# Fitting a helical minibinder to a phage head-tail joining protein

This site asks a binder to cover nonpolar side chains while accommodating the polar groups around them. Its strands present methionines, valines and backbone hydrogen-bonding groups, and the adjoining loops mix aspartates with asparagine and leucine. The target is a phage head-tail joining protein from Sphingomonadaceae, possibly a single domain of it, and the binder is an 89-residue helical miniprotein. Every structure and effect described here comes from computation rather than measurement.

Target sequence: MRIESGKLDRRVELLAPMMKQNDIGEVLEQWCAVANFWAQRLELRTVDVARTSGTDDVARGRYLIRYRDDLSTNLRVAIDGTLYAITGIDEPDRRTMMIISVEGL

Starting binder: SEFREFQREISRAADEAAERGESFEEFKERMLELFERWRRRLRRRRRRGGREVRRLLRWIEEQFRSGAIIAIIRAYFKDALERKRRRRQ

In silico complex, binder last:
């Protein structure tokens, strides 16, 4: 499978949980931007879109990206101004592409 | 504090790598070693070092377990390269 560069049209900001000390000496976990990359939004699977009256209002997405070695489900992404947790990472082809699954926070 | 020393040591190492023109792979290897040294240091002090020592240790160990440590290392490298670029203006 091959990524077509013209289809990578969504800008993704990768966020990591960094421990930082503020000006008064308090140590806080802060979510800091650590990378940006392009992605293609994929169609959600039927199971991911199942929304019946009043059960689950969490935004979900699947995104195709080029391979990178710095992803984990402990990270977050910001896409179009919305924060998401990374809930899954798939690598359909060896070291070529990845699919990340996300859910709204 | 332990957090401030930790952060200063990482930033210094990143600036040195940028000045030397190290590749990311070289920097990553050095930084993983630095994180390992801090993990060992904090483990030795875990019982007597108070809440801050235990909190930093838990944070470091989570980044190794989750793999987020690679993203963090890349961010420090990127920041150092940008700092070097600005100094040449």
């Amino acid at each position: 499978m091959r990524i077509e560069s013209g289809k990578l049209d969504r800008r993704v900001e990768l966020l990591a949980p960094m421990m930082k000390q503020n000006d008064i000496g308090e140590v806080l976990e802060q979510w800091c931007a650590v990378a940006n990359f392009w992605a293609q939004r994929l169609e959600l699977r039927t199971v991911d879109v199942a929304r019946t009256s009043g059960t689950d209002d969490v935004a979900r997405g699947r995104y195709l990206i080029r391979y990178r070695d710095d992803l984990s489900t402990n990270l977050r992404v910001a896409i179009d101004g919305t924060l998401y947790a990374i809930t899954g990472i798939d690598e359909p082809d060896r070291r070529t592409m990845m699919i990340i699954s996300v859910e709204g926070l | 504090s332990e957090f401030r020393e930790f952060q200063r040591e990482i930033s210094r190492a990143a600036d040195e790598a940028a000045e030397r023109g190290e590749s990311f792979e070289e920097f990553k290897e050095r930084m993983l070693e630095l994180f390992e040294r801090w993990r060992r240091r904090l483990r030795r002090r875990r019982r007597r070092g108070g809440r801050e020592v235990r909190r930093l240790l838990r944070w470091i160990e989570e980044q190794f377990r989750s793999g987020a440590i690679i993203a963090i290392i890349r961010a420090y490298f990127k920041d150092a390269l940008e700092r070097k670029r600005r100094r040449r203006q």

Each round makes one mutation in the parent, the best design so far.

## Around target Asn74 and Pro17

Round 1. Computed for Ala68Val: essentially unaltered binding. On binder helix 4, alanine rests against target Leu75, and valine also reaches target Asn74. That asparagine trades a hydrogen bond with binder Gln63 for one with the backbone of binder Ser66. The small branch seems to fit without benefit, and the parent stays.

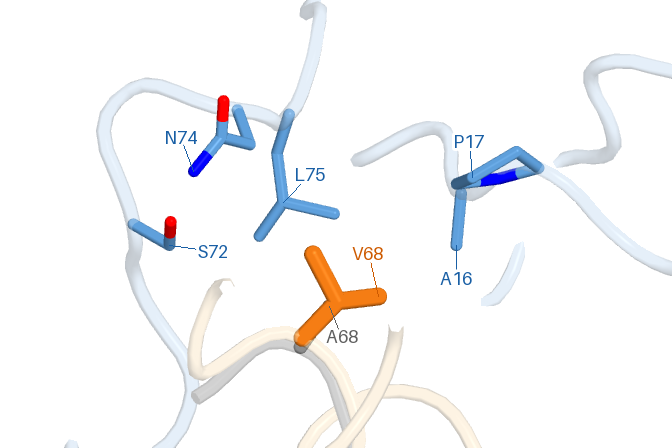
Ala68Val near target Asn74 and Leu75, with the old side chain gray, the new one orange and target residues blue. Throughout, dashed lines are the polar contacts of just the one model drawn; the text goes by what most predictions agree on, which may be fewer bonds.

Round 2. With Ser66Asn, predicted binding holds. Both residues lie against target Asn74 from helix 3, and the asparagine variant adds a backbone hydrogen bond to target Ser72. The bond may only replace one with water, and serine is retained.

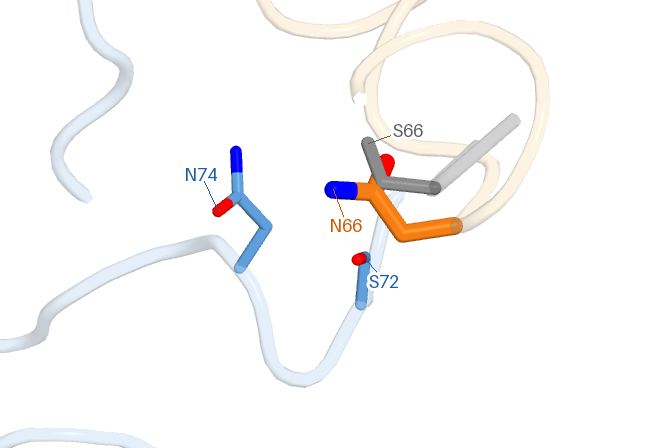
Ser66Asn beside target Ser72 and Asn74.

Round 3. Introduced into the binder, Ile72Arg gives a predicted affinity that is severely compromised. The helix 4 isoleucine only grazes target Ala16, and with arginine no reliable bound arrangement emerges. A long, charged side chain plausibly fits poorly beside this nonpolar stretch, so isoleucine stays.

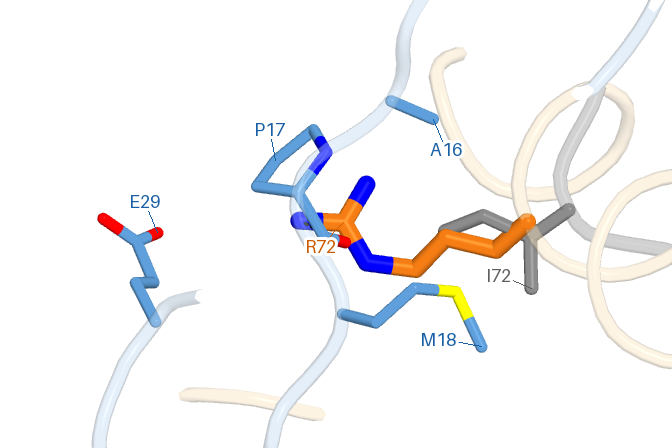
Ile72Arg with target Ala16, Pro17, Met18 and Glu29.

Round 4. Glu62Ala is expected to bind about as strongly as the parent. The helix 3 glutamate brushes target Asn74, while alanine makes no lasting contact. That touch appears dispensable, and the parent is unchanged.

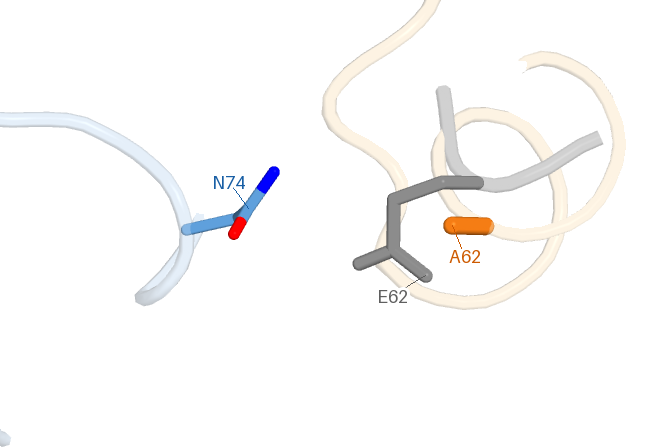
Ala in place of Glu62, near target Asn74.

## Helices 3 and 4 across the strand face

Round 5. Against the target, the Arg55Lys variant is predicted to perform better than the parent. Arginine on helix 3 skims target Met19 and Glu29, and lysine keeps the positive charge but has no steady partner. The contacts do not explain the gain. Lys55 is carried forward.

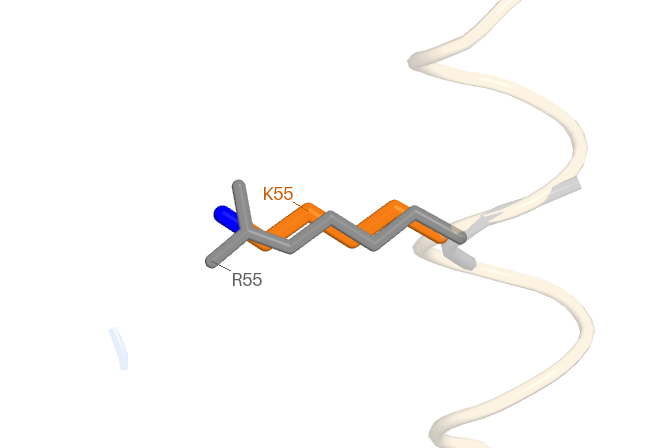
Arg55Lys, with the old binder overlaid on the new pose and no target residue near enough to draw.

Round 6. Computationally, the binder carrying Tyr76Ile binds comparably to the parent. Tyrosine on helix 4 lies on target Met18 and hydrogen-bonds to the backbone of target Met19, whereas isoleucine loses touch. Among other shifts, binder Trp59 picks up target Met18 and the Pro17 backbone, which may compensate. Tyrosine remains.

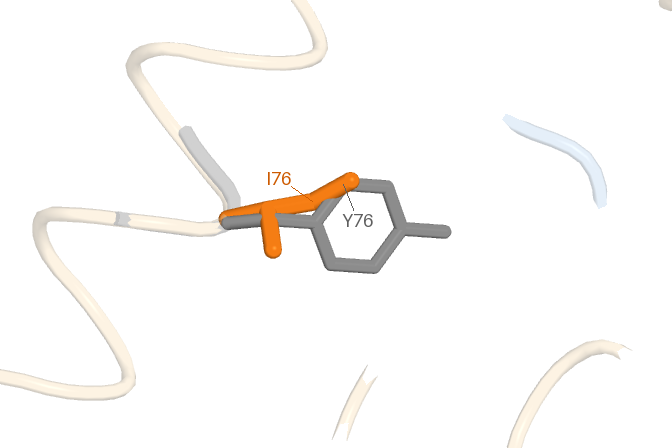
Tyr76Ile, with the old binder superimposed on the new pose and no target residue within drawing range.

Round 7. Computed for Ala68His: much weaker binding. Alanine's contact with target Leu75 gives way to a complex that cannot be placed with confidence. Since valine is tolerated here, the larger, more polar ring probably exceeds what the spot accepts. Alanine is kept.

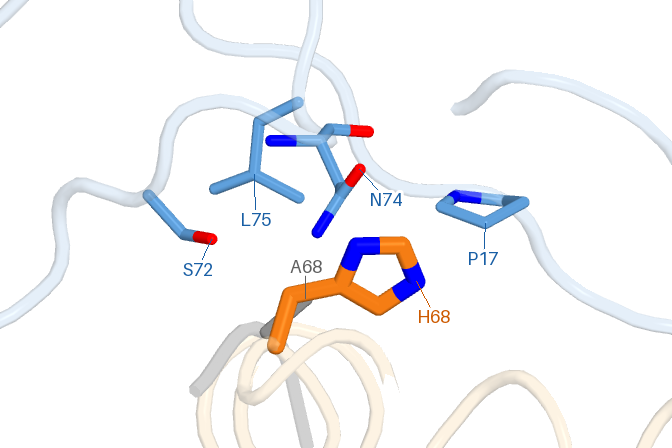
Ala68His among target Pro17, Ser72, Asn74 and Leu75.

Round 8. With Lys78Arg, modelled binding improves greatly. Lysine on helix 4 scarcely reaches target Ala33 and Val34, but arginine hydrogen-bonds to the backbone of both and lies against Val34. Its flat guanidinium, rich in hydrogen-bond donors, likely suits this strand.

Elsewhere, binder Phe3 gains target Lys20, and binder Lys28 forms a salt bridge with target Asp69. These may share the credit, although binder Glu25 also nears that aspartate and some other hydrogen bonds lapse. This variant becomes the parent.

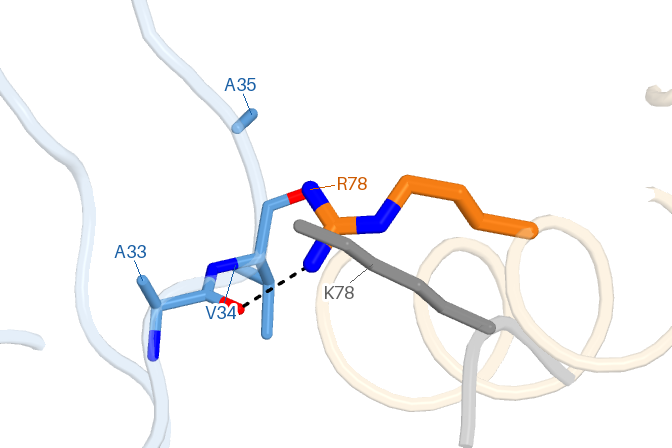
Lys78Arg alongside target Ala33, Val34 and Ala35.

Round 9. Ala71His leaves predicted affinity badly compromised. Alanine on helix 4 sits against target Leu75. Histidine instead contacts target Val34 and Asp70, hydrogen-bonding to the aspartate's side chain and backbone. Binder Lys28 loses its salt bridge and binder Phe3 leaves target Lys20, suggesting that the ring pushes the binder out of position. The mutation is dropped.

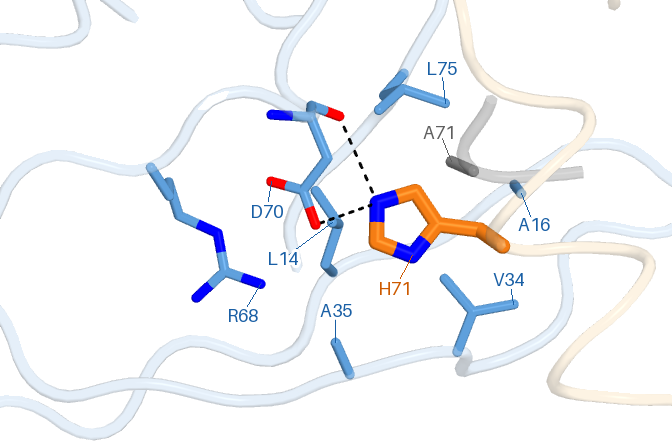
Ala71His with target Val34, Asp70 and Leu75.

## The polar rim at target Asp69 and Asn74

Round 10. Evaluated next is Glu62Gln, which is predicted to bind about as strongly as the parent. The neutral amide grazes target Asn74 just as the acid does. Binder Arg78 loses its bond to the target Ala33 backbone, apparently at little cost. The parent stands.

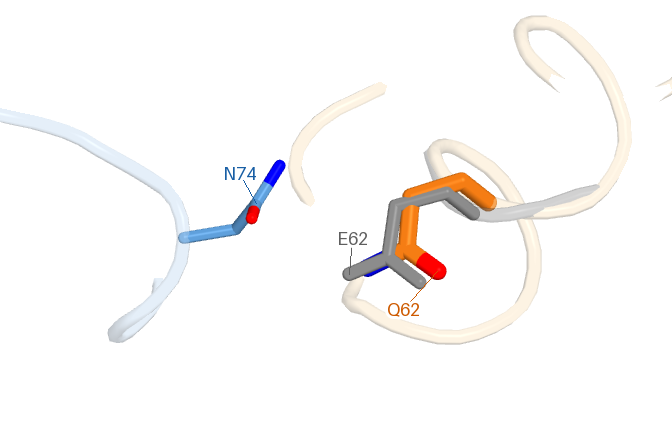
Glu62Gln next to target Asn74.

Round 11. The Lys28Ser variant performs far worse than the parent in the prediction. Lysine on helix 2 pairs with target Asp69, while short, neutral serine makes no stable contact. Binder Glu25 moves away from the aspartate too, but that relief and new contacts from binder Gln7 and Trp59 do not make up the loss. The salt bridge is probably important, and lysine stays.

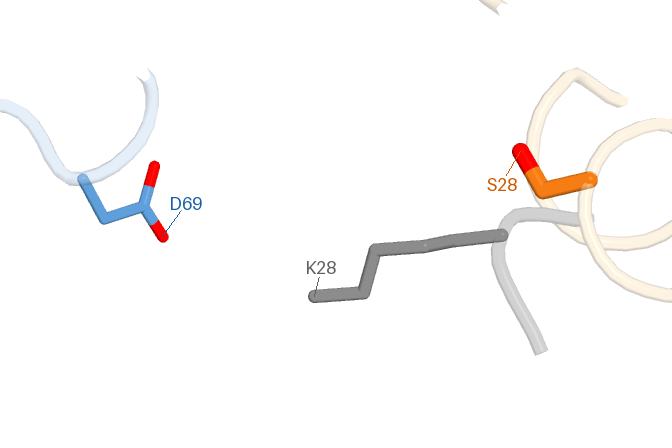
Lys28Ser and target Asp69.

Round 12. In the calculation, the binder carrying Glu62Met binds comparably to the parent. Methionine, like glutamate, has only glancing contact with target Asn74. Acidic, neutral polar and nonpolar residues all behave alike here, so the position seems peripheral. Glutamate is retained.

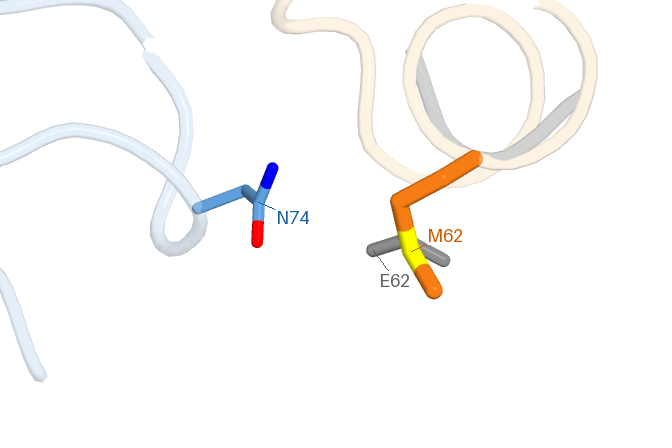
Glu62Met near target Asn74.

## The methionine strand and its neighbours

Round 13. Computed for Ile72Tyr: far weaker binding. In this parent, isoleucine rests on target Met18. Tyrosine spreads across target Ala16, Pro17 and Met18 and hydrogen-bonds to the Pro17 backbone, but binder Trp59 loses target Met18 and binder Ala71 loses target Leu75. Taken with the arginine result, this suggests that larger, more polar residues disturb the local fit. Isoleucine is kept.

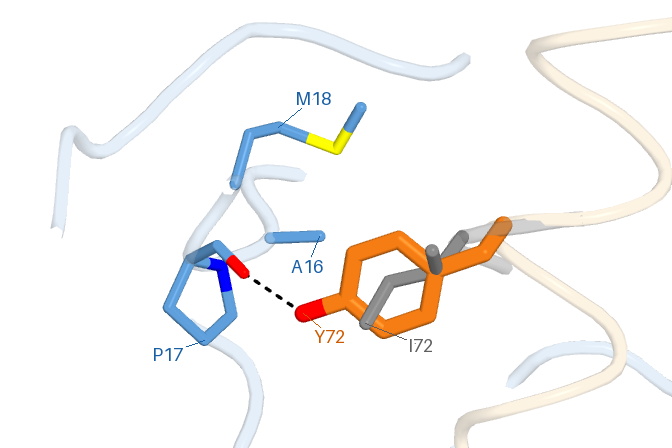
Ile72Tyr over target Ala16, Pro17 and Met18.

Round 14. With Ala71Gly, predicted binding worsens sharply. Removing the methyl group forfeits the contact with target Leu75, leaving only faint contact with target Val34 and Asp70. Glycine also tends to loosen helices. As histidine fares badly too, the space appears sized for alanine, which stays.

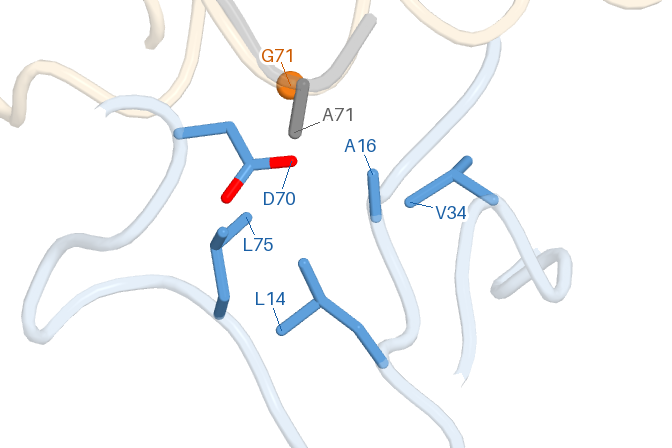
Ala71Gly amid target Val34, Asp70 and Leu75.

Round 15. Introduced into helix 3, Trp59His gives a predicted affinity that is conserved. Tryptophan covers target Met18, Met19 and Glu29 and hydrogen-bonds to the target Pro17 backbone. Histidine keeps both methionines and bonds to Glu29 instead, so a smaller ring seems sufficient. The parent keeps tryptophan.

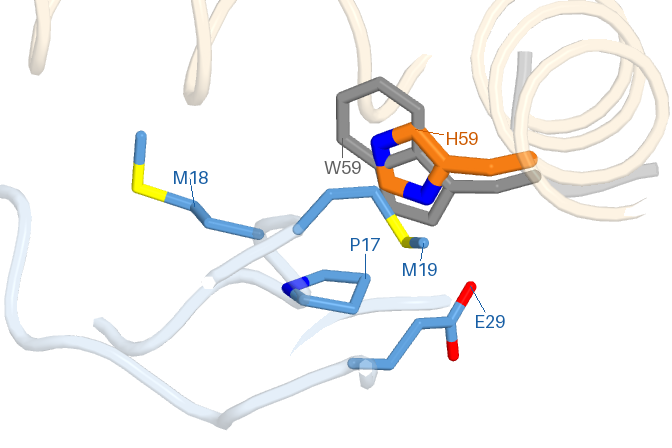
Trp59His with target Pro17, Met18, Met19 and Glu29.

Round 16. Asp79Glu is expected to bind more strongly than the parent. Aspartate on helix 4 has no consistent partner, whereas glutamate forms a salt bridge with target Lys20, presumably because its extra methylene supplies the reach. Binder Lys55 also settles on target Met19, and binder Ala71 and Arg74 on target Val34, while binder Glu52 leaves target Val27 and binder Arg78 loses its bond to the target Ala33 backbone. Glu79 is carried forward.

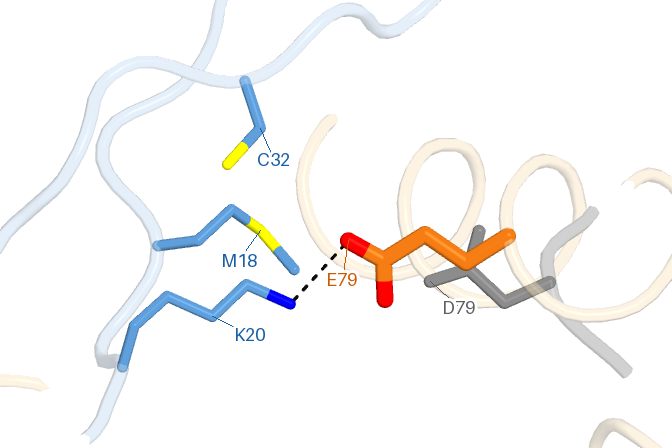
Asp79Glu near target Met18, Lys20 and Cys32.

Round 17. Against the target, the Phe3Tyr variant is modelled to perform worse than the parent. Both rings lie on target Met19, Lys20, Gln21 and Val27 from helix 1, and tyrosine adds hydrogen bonds to the Met19 and Gln21 backbone. The contacts alone do not account for the decline, though stripping water from the hydroxyl may cost more than these bonds return. Phenylalanine stays.

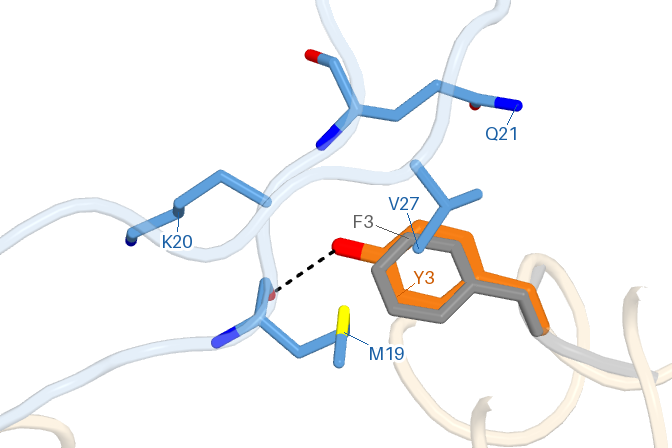
Phe3Tyr against target Met19, Lys20, Gln21 and Val27.

## The whole interface

The best design combines Arg55Lys, Lys78Arg and Asp79Glu. It has a confidently modelled interface and is predicted to bind far better than the starting binder.

Final binder: SEFREFQREISRAADEAAERGESFEEFKERMLELFERWRRRLRRRRRRGGREVRKLLRWIEEQFRSGAIIAIIRAYFREALERKRRRRQ

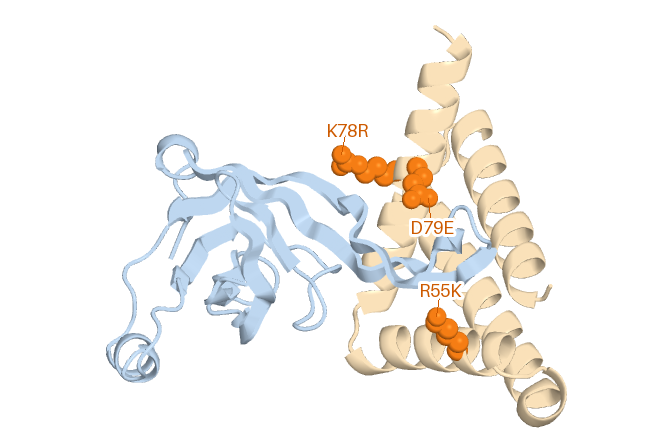
The final complex, with the target pale blue, the binder pale orange and side chains that differ from the start as orange spheres.

The predictions favor a close-fitting nonpolar centre on binder helix 4: a small residue at 68 against target Leu75, alanine at 71 between target Val34 and Leu75, and isoleucine at 72 on target Pro17 and Met18. Along the methionine strand, they prefer phenylalanine to tyrosine at binder position 3 and accept tryptophan or histidine at 59.

Around this centre, they favor long charged side chains on the binder: Lys28 for target Asp69, Glu79 for target Lys20, and Arg78, which finally lies on target Ala33 and Val34 and hydrogen-bonds to target Asn36. Lysine is preferred to arginine at 55 for unclear reasons. Binder Arg74 pairs with target Asp69 and Asp70 but is untested, while positions 62, 66 and 76 tolerate the substitutions tried.

The predictions argue against large or polar replacements at binder positions 68, 71 and 72, glycine at 71, and removing the lysine at 28. Extra hydrogen bonds alone are a poor guide here, since variants that add them at 3, 71 and 72 are all predicted to bind more weakly.